Mutating a minibinder against coatomer subunit zeta

The target is coatomer subunit zeta from Nosematidae.

Target sequence: MNLIDVYALVISDFKGNSLIKKVFNIENEKLEEIMKKCSTDRDPIFIFEDYLVFCKKEQDLICILVSNINNNEIFLGQAFEEFILALKQVLSKFTKEKIHKKYDVIFLLVDIFVYEGIIAENKSEKMLELLPKRSFESTEGMKVPKGLASVINNASKNFSRYI

Starting binder sequence: SDEAVQALLDRIDEAGKLLIRNRAKVPEKQYDGWLPTILELKAGVEPYGAKGLVTDDDVRLASELVEKFMDAIRKAANN

Structure prediction before any mutation:
């Protein structure tokens, strides 16, 4: 069993509604309690039971990273700040409207930052560099699903590029 | 089948974890290229598990590709 760095990553409003929620190892009831504390308290870092919690309020949104009390606070805090810097470049403004407009890009950013609870990238410049450049803003009706064969071919090409 | 796609997704996750756990040993250029490749493969496969739109041949080819990822990561980490 491998230890993980991140138990949950949440971007929410101040009313307790999660806009982005990735859960790796925490019960929903505990996460709801943590989210409530983040919305009411001013502390950017706190302990809740056995959880180490980082909380950053930006404009209309709250960004929350939940880890274990025994994890490296300095490393996690720095990685979380780098993620917020990258997120700021993607969103420009921390509002619900920007989250919804950029939803696909934000999920890709989160997956580059944290893969299955493990921090995969901890520098904002690298996170942004690894984002694929895609035009998701195409008008409706042009979203023809690719077959799995196409997915396989693209992955094979990209994989071989770096052998 | 849904079971075959889930097994494929599980192997993709194992490849991703293998890459990340070996970050210190894998050359930066390979890590930076392979991490997004694994993420894109996972994102491309996930819809087929939910919708049941798969062929056995495609799942087999994807699984073979993932095994090649795992082997290349191990070699890069050990050189």
């Amino acid at each position: 069993m491998n230890l993980i760095d991140v138990y949950a990553l949440v971007i929410s409003d101040f009313k307790g509604n999660s806009l982005i929620k990735k859960v790796f190892n925490i019960e929903n009831e505990k996460l709801e309690e943590i989210m409530k504390k983040c919305s009411t308290d001013r502390d950017p870092i706190f302990i809740f039971e056995d959880y180490l919690v980082f909380c950053k309020k930006e404009q209309d949104l709250i960004c929350i990273l939940v880890s274990n009390i025994n994890n490296n606070e300095i490393f996690l805090g720095q990685a979380f700040e780098e993620f917020i810097l990258a997120l700021k470049q993607v969103l420009s403004k921390f509002t619900k409207e920007k989250i919804h407009k950029k939803y696909d890009v934000i999920f890709l950013l989160v997956d580059i930052f944290v893969y299955e609870g493990i921090i995969a990238e901890n520098k904002s410049e690298k996170m942004l560099e690894l984002l694929p450049k895609r035009s998701f803003e195409s008008t409706e009706g042009m979203k023809v699903p690719k077959g799995l064969a196409s997915v396989i071919n693209n992955a094979s090409k990209n994989f071989s590029r770096y052998i | 089948s849904d079971e075959a796609v889930q097994a494929l997704l599980d192997r993709i996750d194992e490849a991703g974890k293998l890459l990340i756990r070996n970050r210190a040993k894998v050359p930066e250029k390979q890590y930076d290229g392979w991490l997004p490749t694994i993420l894109e493969l996972k994102a491309g496969v996930e819809p087929y598990g939910a919708k049941g739109l798969v062929t056995d041949d495609d799942v087999r080819l994807a699984s073979e590709l993932v095994e090649k990822f795992m082997d290349a990561i191990r070699k890069a980490a050990n050189n």

All structures and binding outcomes here are predicted by computer, and none comes from an experiment.

1. Problem: The starting binder is the first template, and its Pro47, in helix 2, has no steady contact with the target. Real talk, is P47Y bad news for predicted binding? Solution: No, good news: predicted binding rises, and this mutant becomes the template. Tyr47 makes no steady contact either, but binder Glu40 and Leu41 gain packing against target Pro132 and Ile152, while a few contacts elsewhere disappear. The benefit is probably indirect, since removing a proline can regularize a helix.

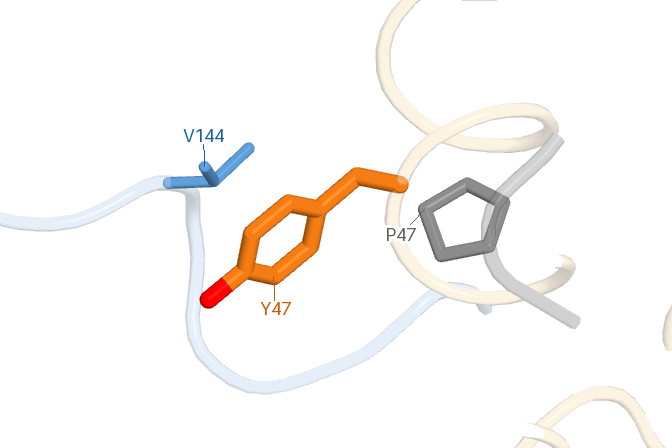
P47Y is shown near target Val144, with the old side chain gray, the new one orange and target residues blue. Only one of the repeated predictions is pictured each time, with dashes for its possible hydrogen bonds; the discussion ignores those that don't recur across predictions.

2. Problem: In binder helix 2, Thr37 rests against target Ala155 and Asn158, and Gly44 grazes Leu148 and Val151. Could you kindly tell me whether T37Y+G44K improves predicted affinity? Solution: No, predicted affinity drops sharply, and the template stays. The mutant cannot be placed on the target with confidence, so its contacts are unknown. Two small residues facing the target become large, and either may overcrowd the interface.

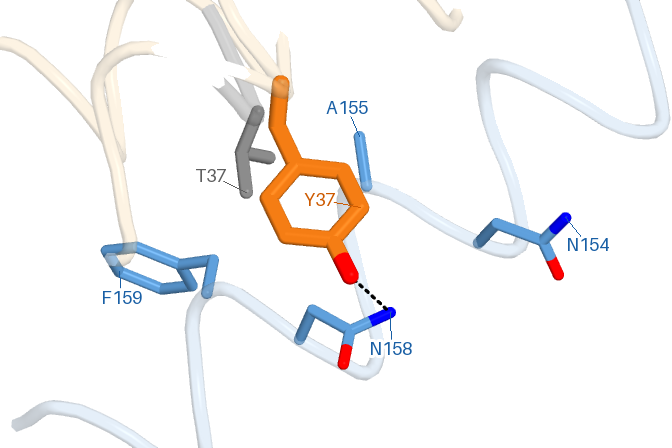
T37Y is shown with target Asn154, Ala155, Asn158 and Phe159.

3. Problem: Binder Ile20, in helix 1, lies against target Tyr115 and Ala120, while Glu40, in helix 2, meets Pro132. What is the verdict on I20L+E40Y: tighter, looser or the same? Solution: Looser, by prediction, so neither mutation is kept. Leu20 has the same partners as isoleucine, and Tyr40 reaches target Phe136, Val151 and Asn154, hydrogen-bonding to the last. These added contacts do not explain the decline, which could come from either mutation.

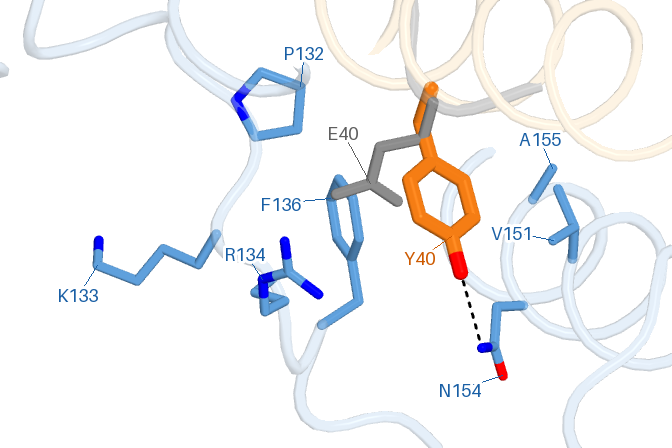
E40Y is shown with target residues including Pro132, Phe136, Val151 and Asn154.

4. Problem: Binder Glu28, in helix 2, forms a salt bridge with target Lys126, and the loop residue Val54 contacts target Leu148. Does E28M+V54A reduce predicted affinity? Solution: No, predicted affinity seems steady, and the template is unchanged. Met28 and Ala54 only brush those partners, which suggests that neither original contact is essential.

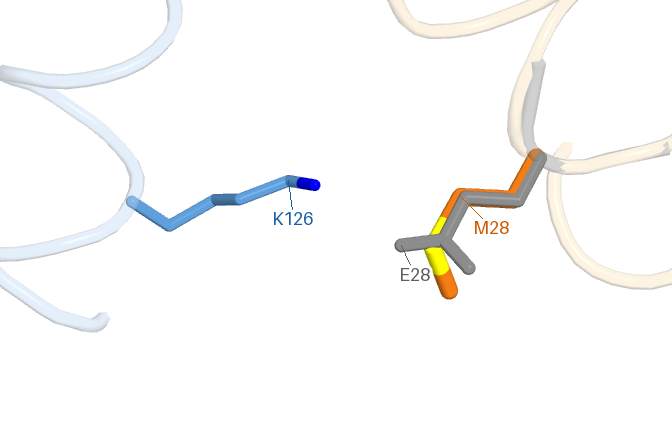
E28M is shown beside target Lys126.

5. Problem: Binder Glu40 touches target Pro132, and Leu65, in helix 3, sits against Ala155 and Ser156. My budget covers only mutants predicted to bind better, so does E40R+L65V qualify? Solution: It doesn't; predicted binding goes down. Arg40 only skims target Pro132, Phe136 and Val151, while Val65 keeps Ser156 but trades Ala155 for Phe159. Poorer packing at position 40 could be responsible, as could valine's shorter reach and weaker preference for helices.

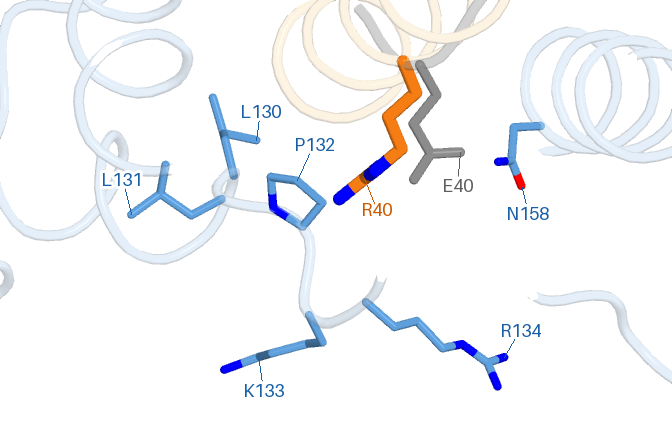
E40R is shown with the target stretch from Leu130 to Arg134, and Asn158.

6. Problem: In binder helix 2, Asp32 forms a salt bridge with target Lys126, touches Leu130 and lies near the like-charged Glu129. Binder Tyr48 contacts target Gly147 and Leu148, hydrogen-bonding to the Gly147 backbone. Honestly, is D32F+Y48F bad news? Solution: Yes, predicted binding suffers, and the template stays. Phe32 touches target Lys126 and Leu130, and Phe48 spreads along Pro145 to Leu148. The salt bridge and hydrogen bond are both gone, and nonpolar contact apparently fails to compensate.

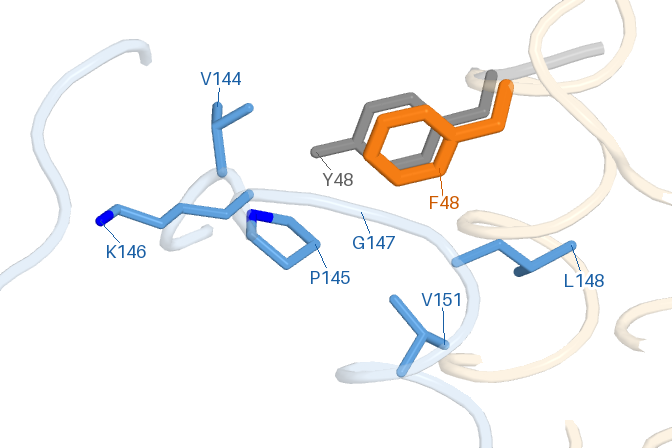
Y48F is shown with target Val144 to Leu148, and Val151.

7. Problem: In binder helix 3, Asp58 touches target Leu148 and Ala62 touches Ile152. I'd be much obliged to learn whether D58E+A62E improves predicted affinity. Solution: No, predicted affinity is steady, so the pair is set aside. The longer Glu58 adds target Ile152 and a hydrogen bond to the Ala149 backbone, and Glu62 retains Ile152. Binder Leu41 loses its contact with Ile152, so gains and losses may cancel.

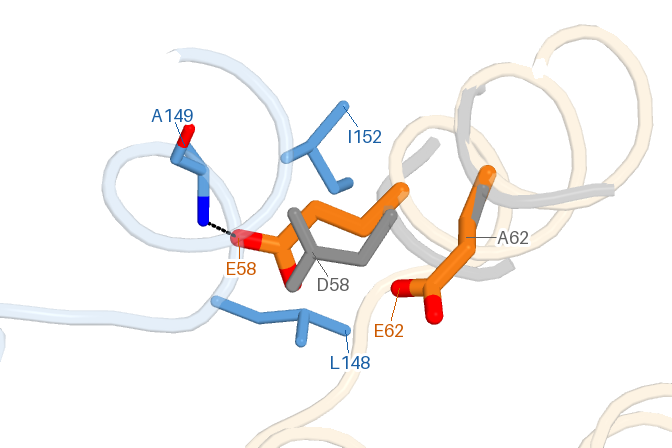
D58E+A62E is shown with target Leu148, Ala149 and Ile152.

8. Problem: Binder Leu35, in helix 2, makes only glancing contact with target Leu130, and Phe69, in helix 3, lies against Phe159. Give a verdict on L35F+F69Y: tighter, looser or the same? Solution: Tighter, as modelled, and this mutant becomes the template. Phe35 settles against target Ile112, Tyr115 and Ala120, while Tyr69 keeps Phe159. The larger ring at position 35 plausibly fills a hydrophobic patch that leucine left underused, although neither mutation is tested alone.

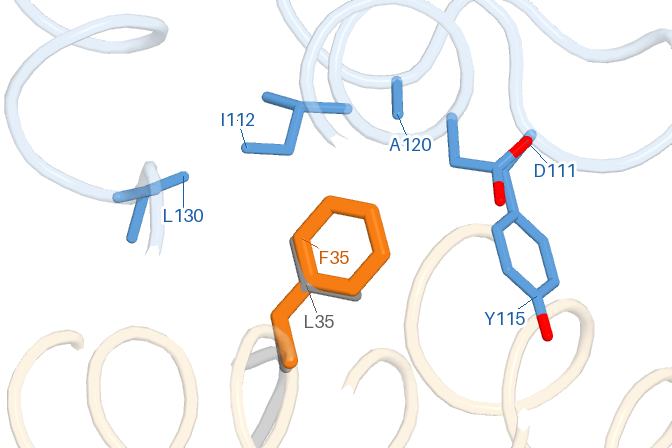
L35F is shown with target Asp111, Ile112, Tyr115, Ala120 and Leu130.

9. Problem: In this template, binder Tyr48 contacts target Phe136, Gly147 and Leu148. Does Y48F alone reduce predicted affinity? Solution: No, predicted affinity seems steady, and tyrosine stays. Phe48 keeps those partners and adds target Pro145 and Lys146. The hydroxyl appears dispensable here, which points to D32F as the likelier liability in mutant 6, though the templates differ.

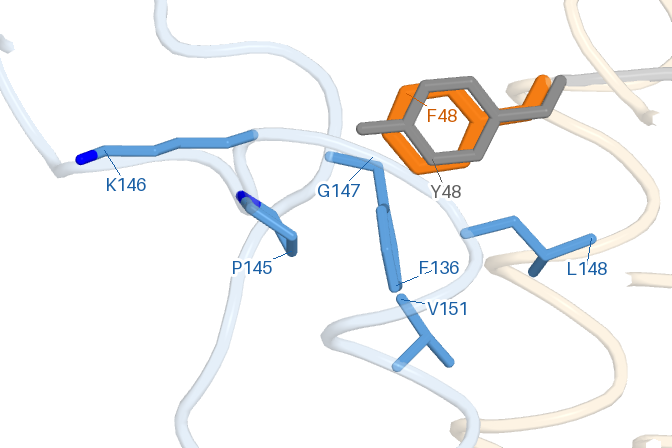
Y48F is shown with target Phe136, Pro145 to Leu148, and Val151.

10. Problem: Binder Gly16, in helix 1, scarcely reaches target Tyr115, and Leu61, in helix 3, scarcely reaches Ile152. If I can pay only for better predicted binding, does G16M+L61R qualify? Solution: It qualifies; predicted binding goes up, and this mutant becomes the template. Met16 rests against target Tyr115, while Arg61 lies along Ile152 and hydrogen-bonds to Asn153. Both longer side chains seem to close gaps, and replacing glycine may also steady the helix. The credit cannot be divided between them.

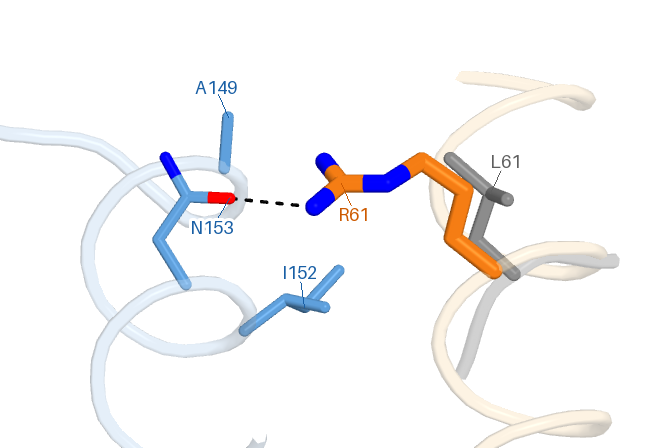
L61R is shown with target Ala149, Ile152 and Asn153.

11. Problem: Binder Ile20 contacts target Tyr115 and Ala120, and binder Glu28 pairs with target Lys126. Real talk, is I20V+E28M bad news? Solution: Yes, predicted binding suffers badly, and the template stays. Val20 keeps both partners and adds target Ile118, while Met28 hardly meets Lys126. Binder Lys42 also loses its salt bridge to target Glu116. Because E28M was tolerated in mutant 4, suspicion falls on the smaller valine, which may shift how the helices sit.

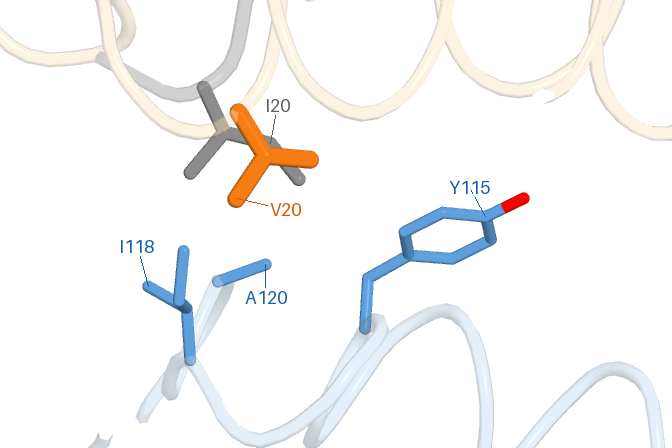
I20V is shown with target Tyr115, Ile118 and Ala120.

12. Problem: Binder Glu28 has its salt bridge to target Lys126 in the template. Would you be so good as to say whether E28S improves predicted affinity? Solution: No, predicted affinity is steady, and glutamate stays. Ser28 has no lasting target contact, so the bridge seems to contribute little, perhaps because water competes for both charges. This strengthens the case against I20V.

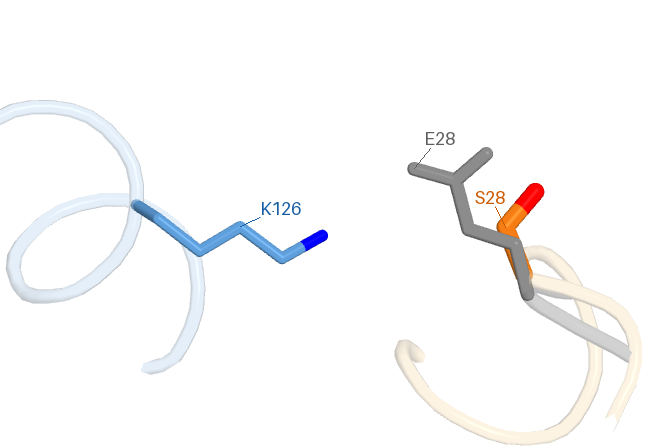
E28S is shown beside target Lys126.

13. Problem: The binder's loop residue Val54 touches target Leu148, and its Ala62 touches Ile152. Is V54W+A62S tighter, looser or the same? Solution: Looser, according to the prediction, so the template stays. Trp54 only grazes target Leu148, binder Val45 loses that contact, and Ser62 remains against Ile152. Since Ala54 and Glu62 were each tolerated in earlier pairs, tryptophan's bulk is a plausible cause, though serine could also weaken helix 3.

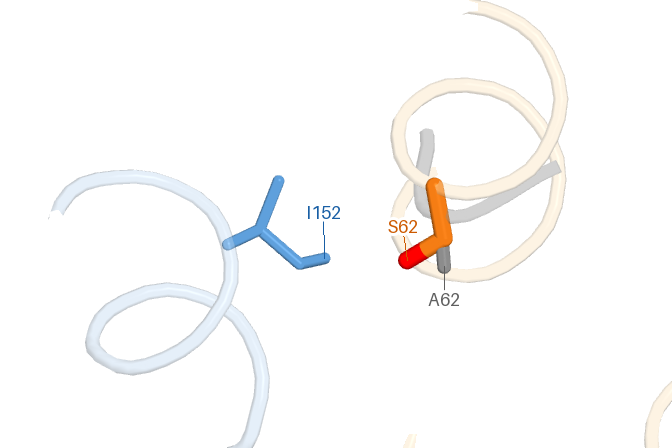
A62S is shown beside target Ile152.

14. Problem: Binder Met16 lies against target Tyr115. Does M16L reduce predicted affinity? Solution: Yes, predicted affinity seems to decrease, and methionine stays. Leu16 still meets Tyr115, while binder Leu39 loses target Pro132. The contacts give no clear explanation, but flexible, unbranched methionine may fit the aromatic ring better.

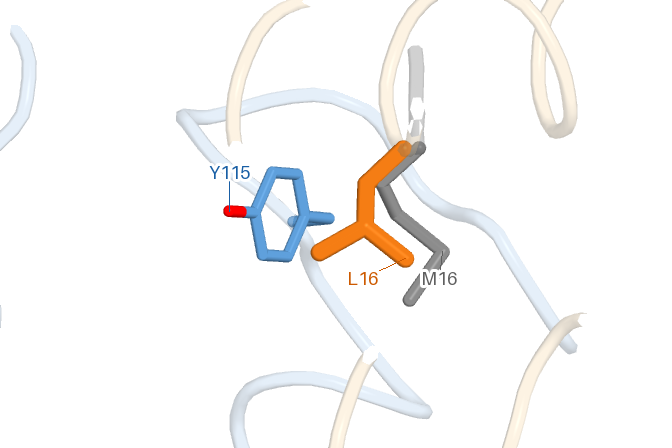
M16L is shown beside target Tyr115.

15. Problem: In binder helix 2, Gln30 touches target Tyr162 and hydrogen-bonds to its backbone. Binder Lys42 touches and hydrogen-bonds to target Tyr115 and forms a salt bridge with Glu116. On a budget for predicted improvements only, does Q30F+K42H qualify? Solution: It doesn't; predicted binding goes down. Phe30 still touches Tyr162 but cannot form the hydrogen bond, and the shorter, mostly neutral His42 only brushes Tyr115. Losing these polar links is the likely cost, with each mutation's share unknown.

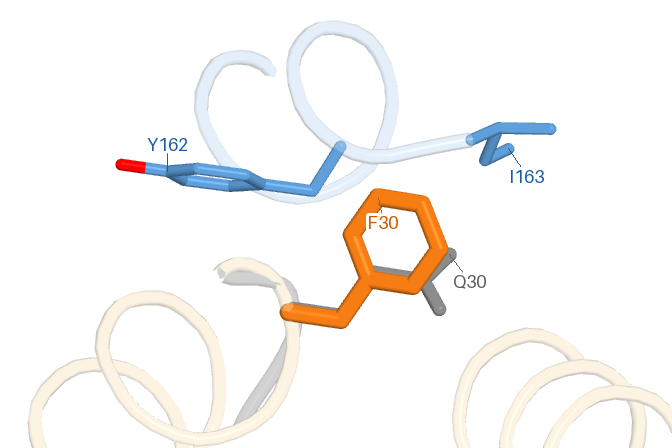
Q30F is shown with target Tyr162 and Ile163.

16. Problem: Binder Arg23, in helix 1, forms a salt bridge with target Glu121. Frankly, is R23K bad news? Solution: No, it's neutral news for predicted binding, and arginine stays. Lys23 preserves the bridge, so either positive side chain appears to serve.

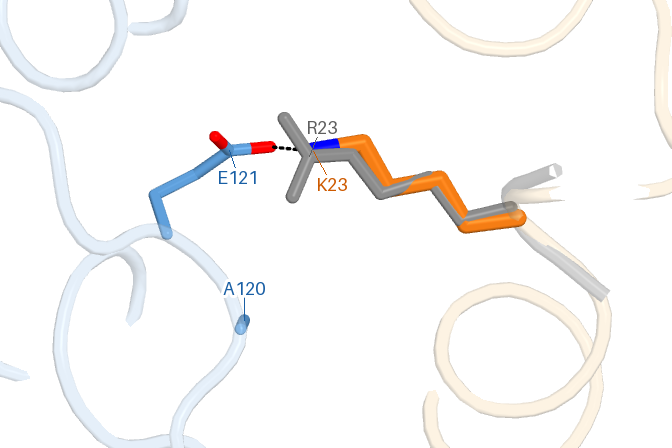
R23K is shown with target Ala120 and Glu121.

The best design overall is mutant 10, which carries G16M+L35F+P47Y+L61R+F69Y. It is predicted to bind far better than the starting binder, with a confidently modelled interface.

Final binder sequence: SDEAVQALLDRIDEAMKLLIRNRAKVPEKQYDGWFPTILELKAGVEYYGAKGLVTDDDVRRASELVEKYMDAIRKAANN

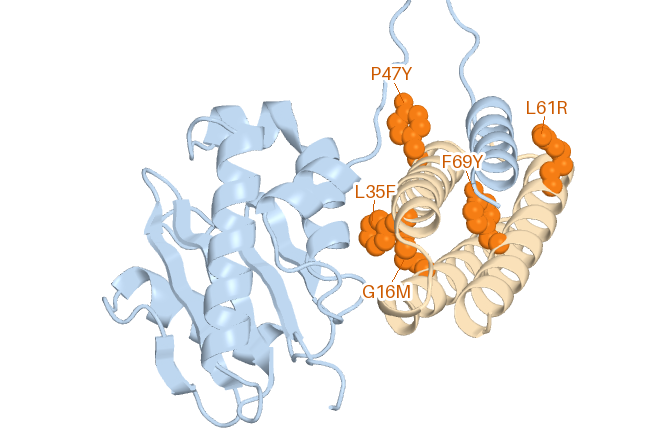
The final complex is shown with the target pale blue, the binder pale orange and the side chains that differ from the start as orange spheres.

What does this target want from a binder? The predictions favor well-fitted hydrophobic side chains on two surfaces. Around target Ile112, Tyr115, Ala120 and Leu130, these are binder Met16, Ile20, Phe35 and Leu39. Along the target helix from Leu148 to Tyr162, they include binder Trp34, Leu41, Val45, Leu65 and Tyr69, with an aromatic ring at position 48. Tyrosine is favored over proline at binder position 47, apparently for indirect reasons.

Among polar residues, the predictions favor keeping binder Lys42 by target Tyr115 and Glu116, Gln30 by the Tyr162 backbone, Asp32 by Lys126 and Arg61 by Asn153, although none is tested alone. Binder position 23 accepts either arginine or lysine opposite target Glu121, and the salt bridge from position 28 appears optional.

The predictions disfavor leucine at binder position 16. On the weaker evidence of paired mutations, they also argue against enlarging Thr37 and Gly44 together, shortening Ile20 or Leu65, placing tryptophan at 54, and replacing Glu40 with tyrosine or arginine. Extra contacts alone do not guarantee better predicted binding, especially when they cost a polar link.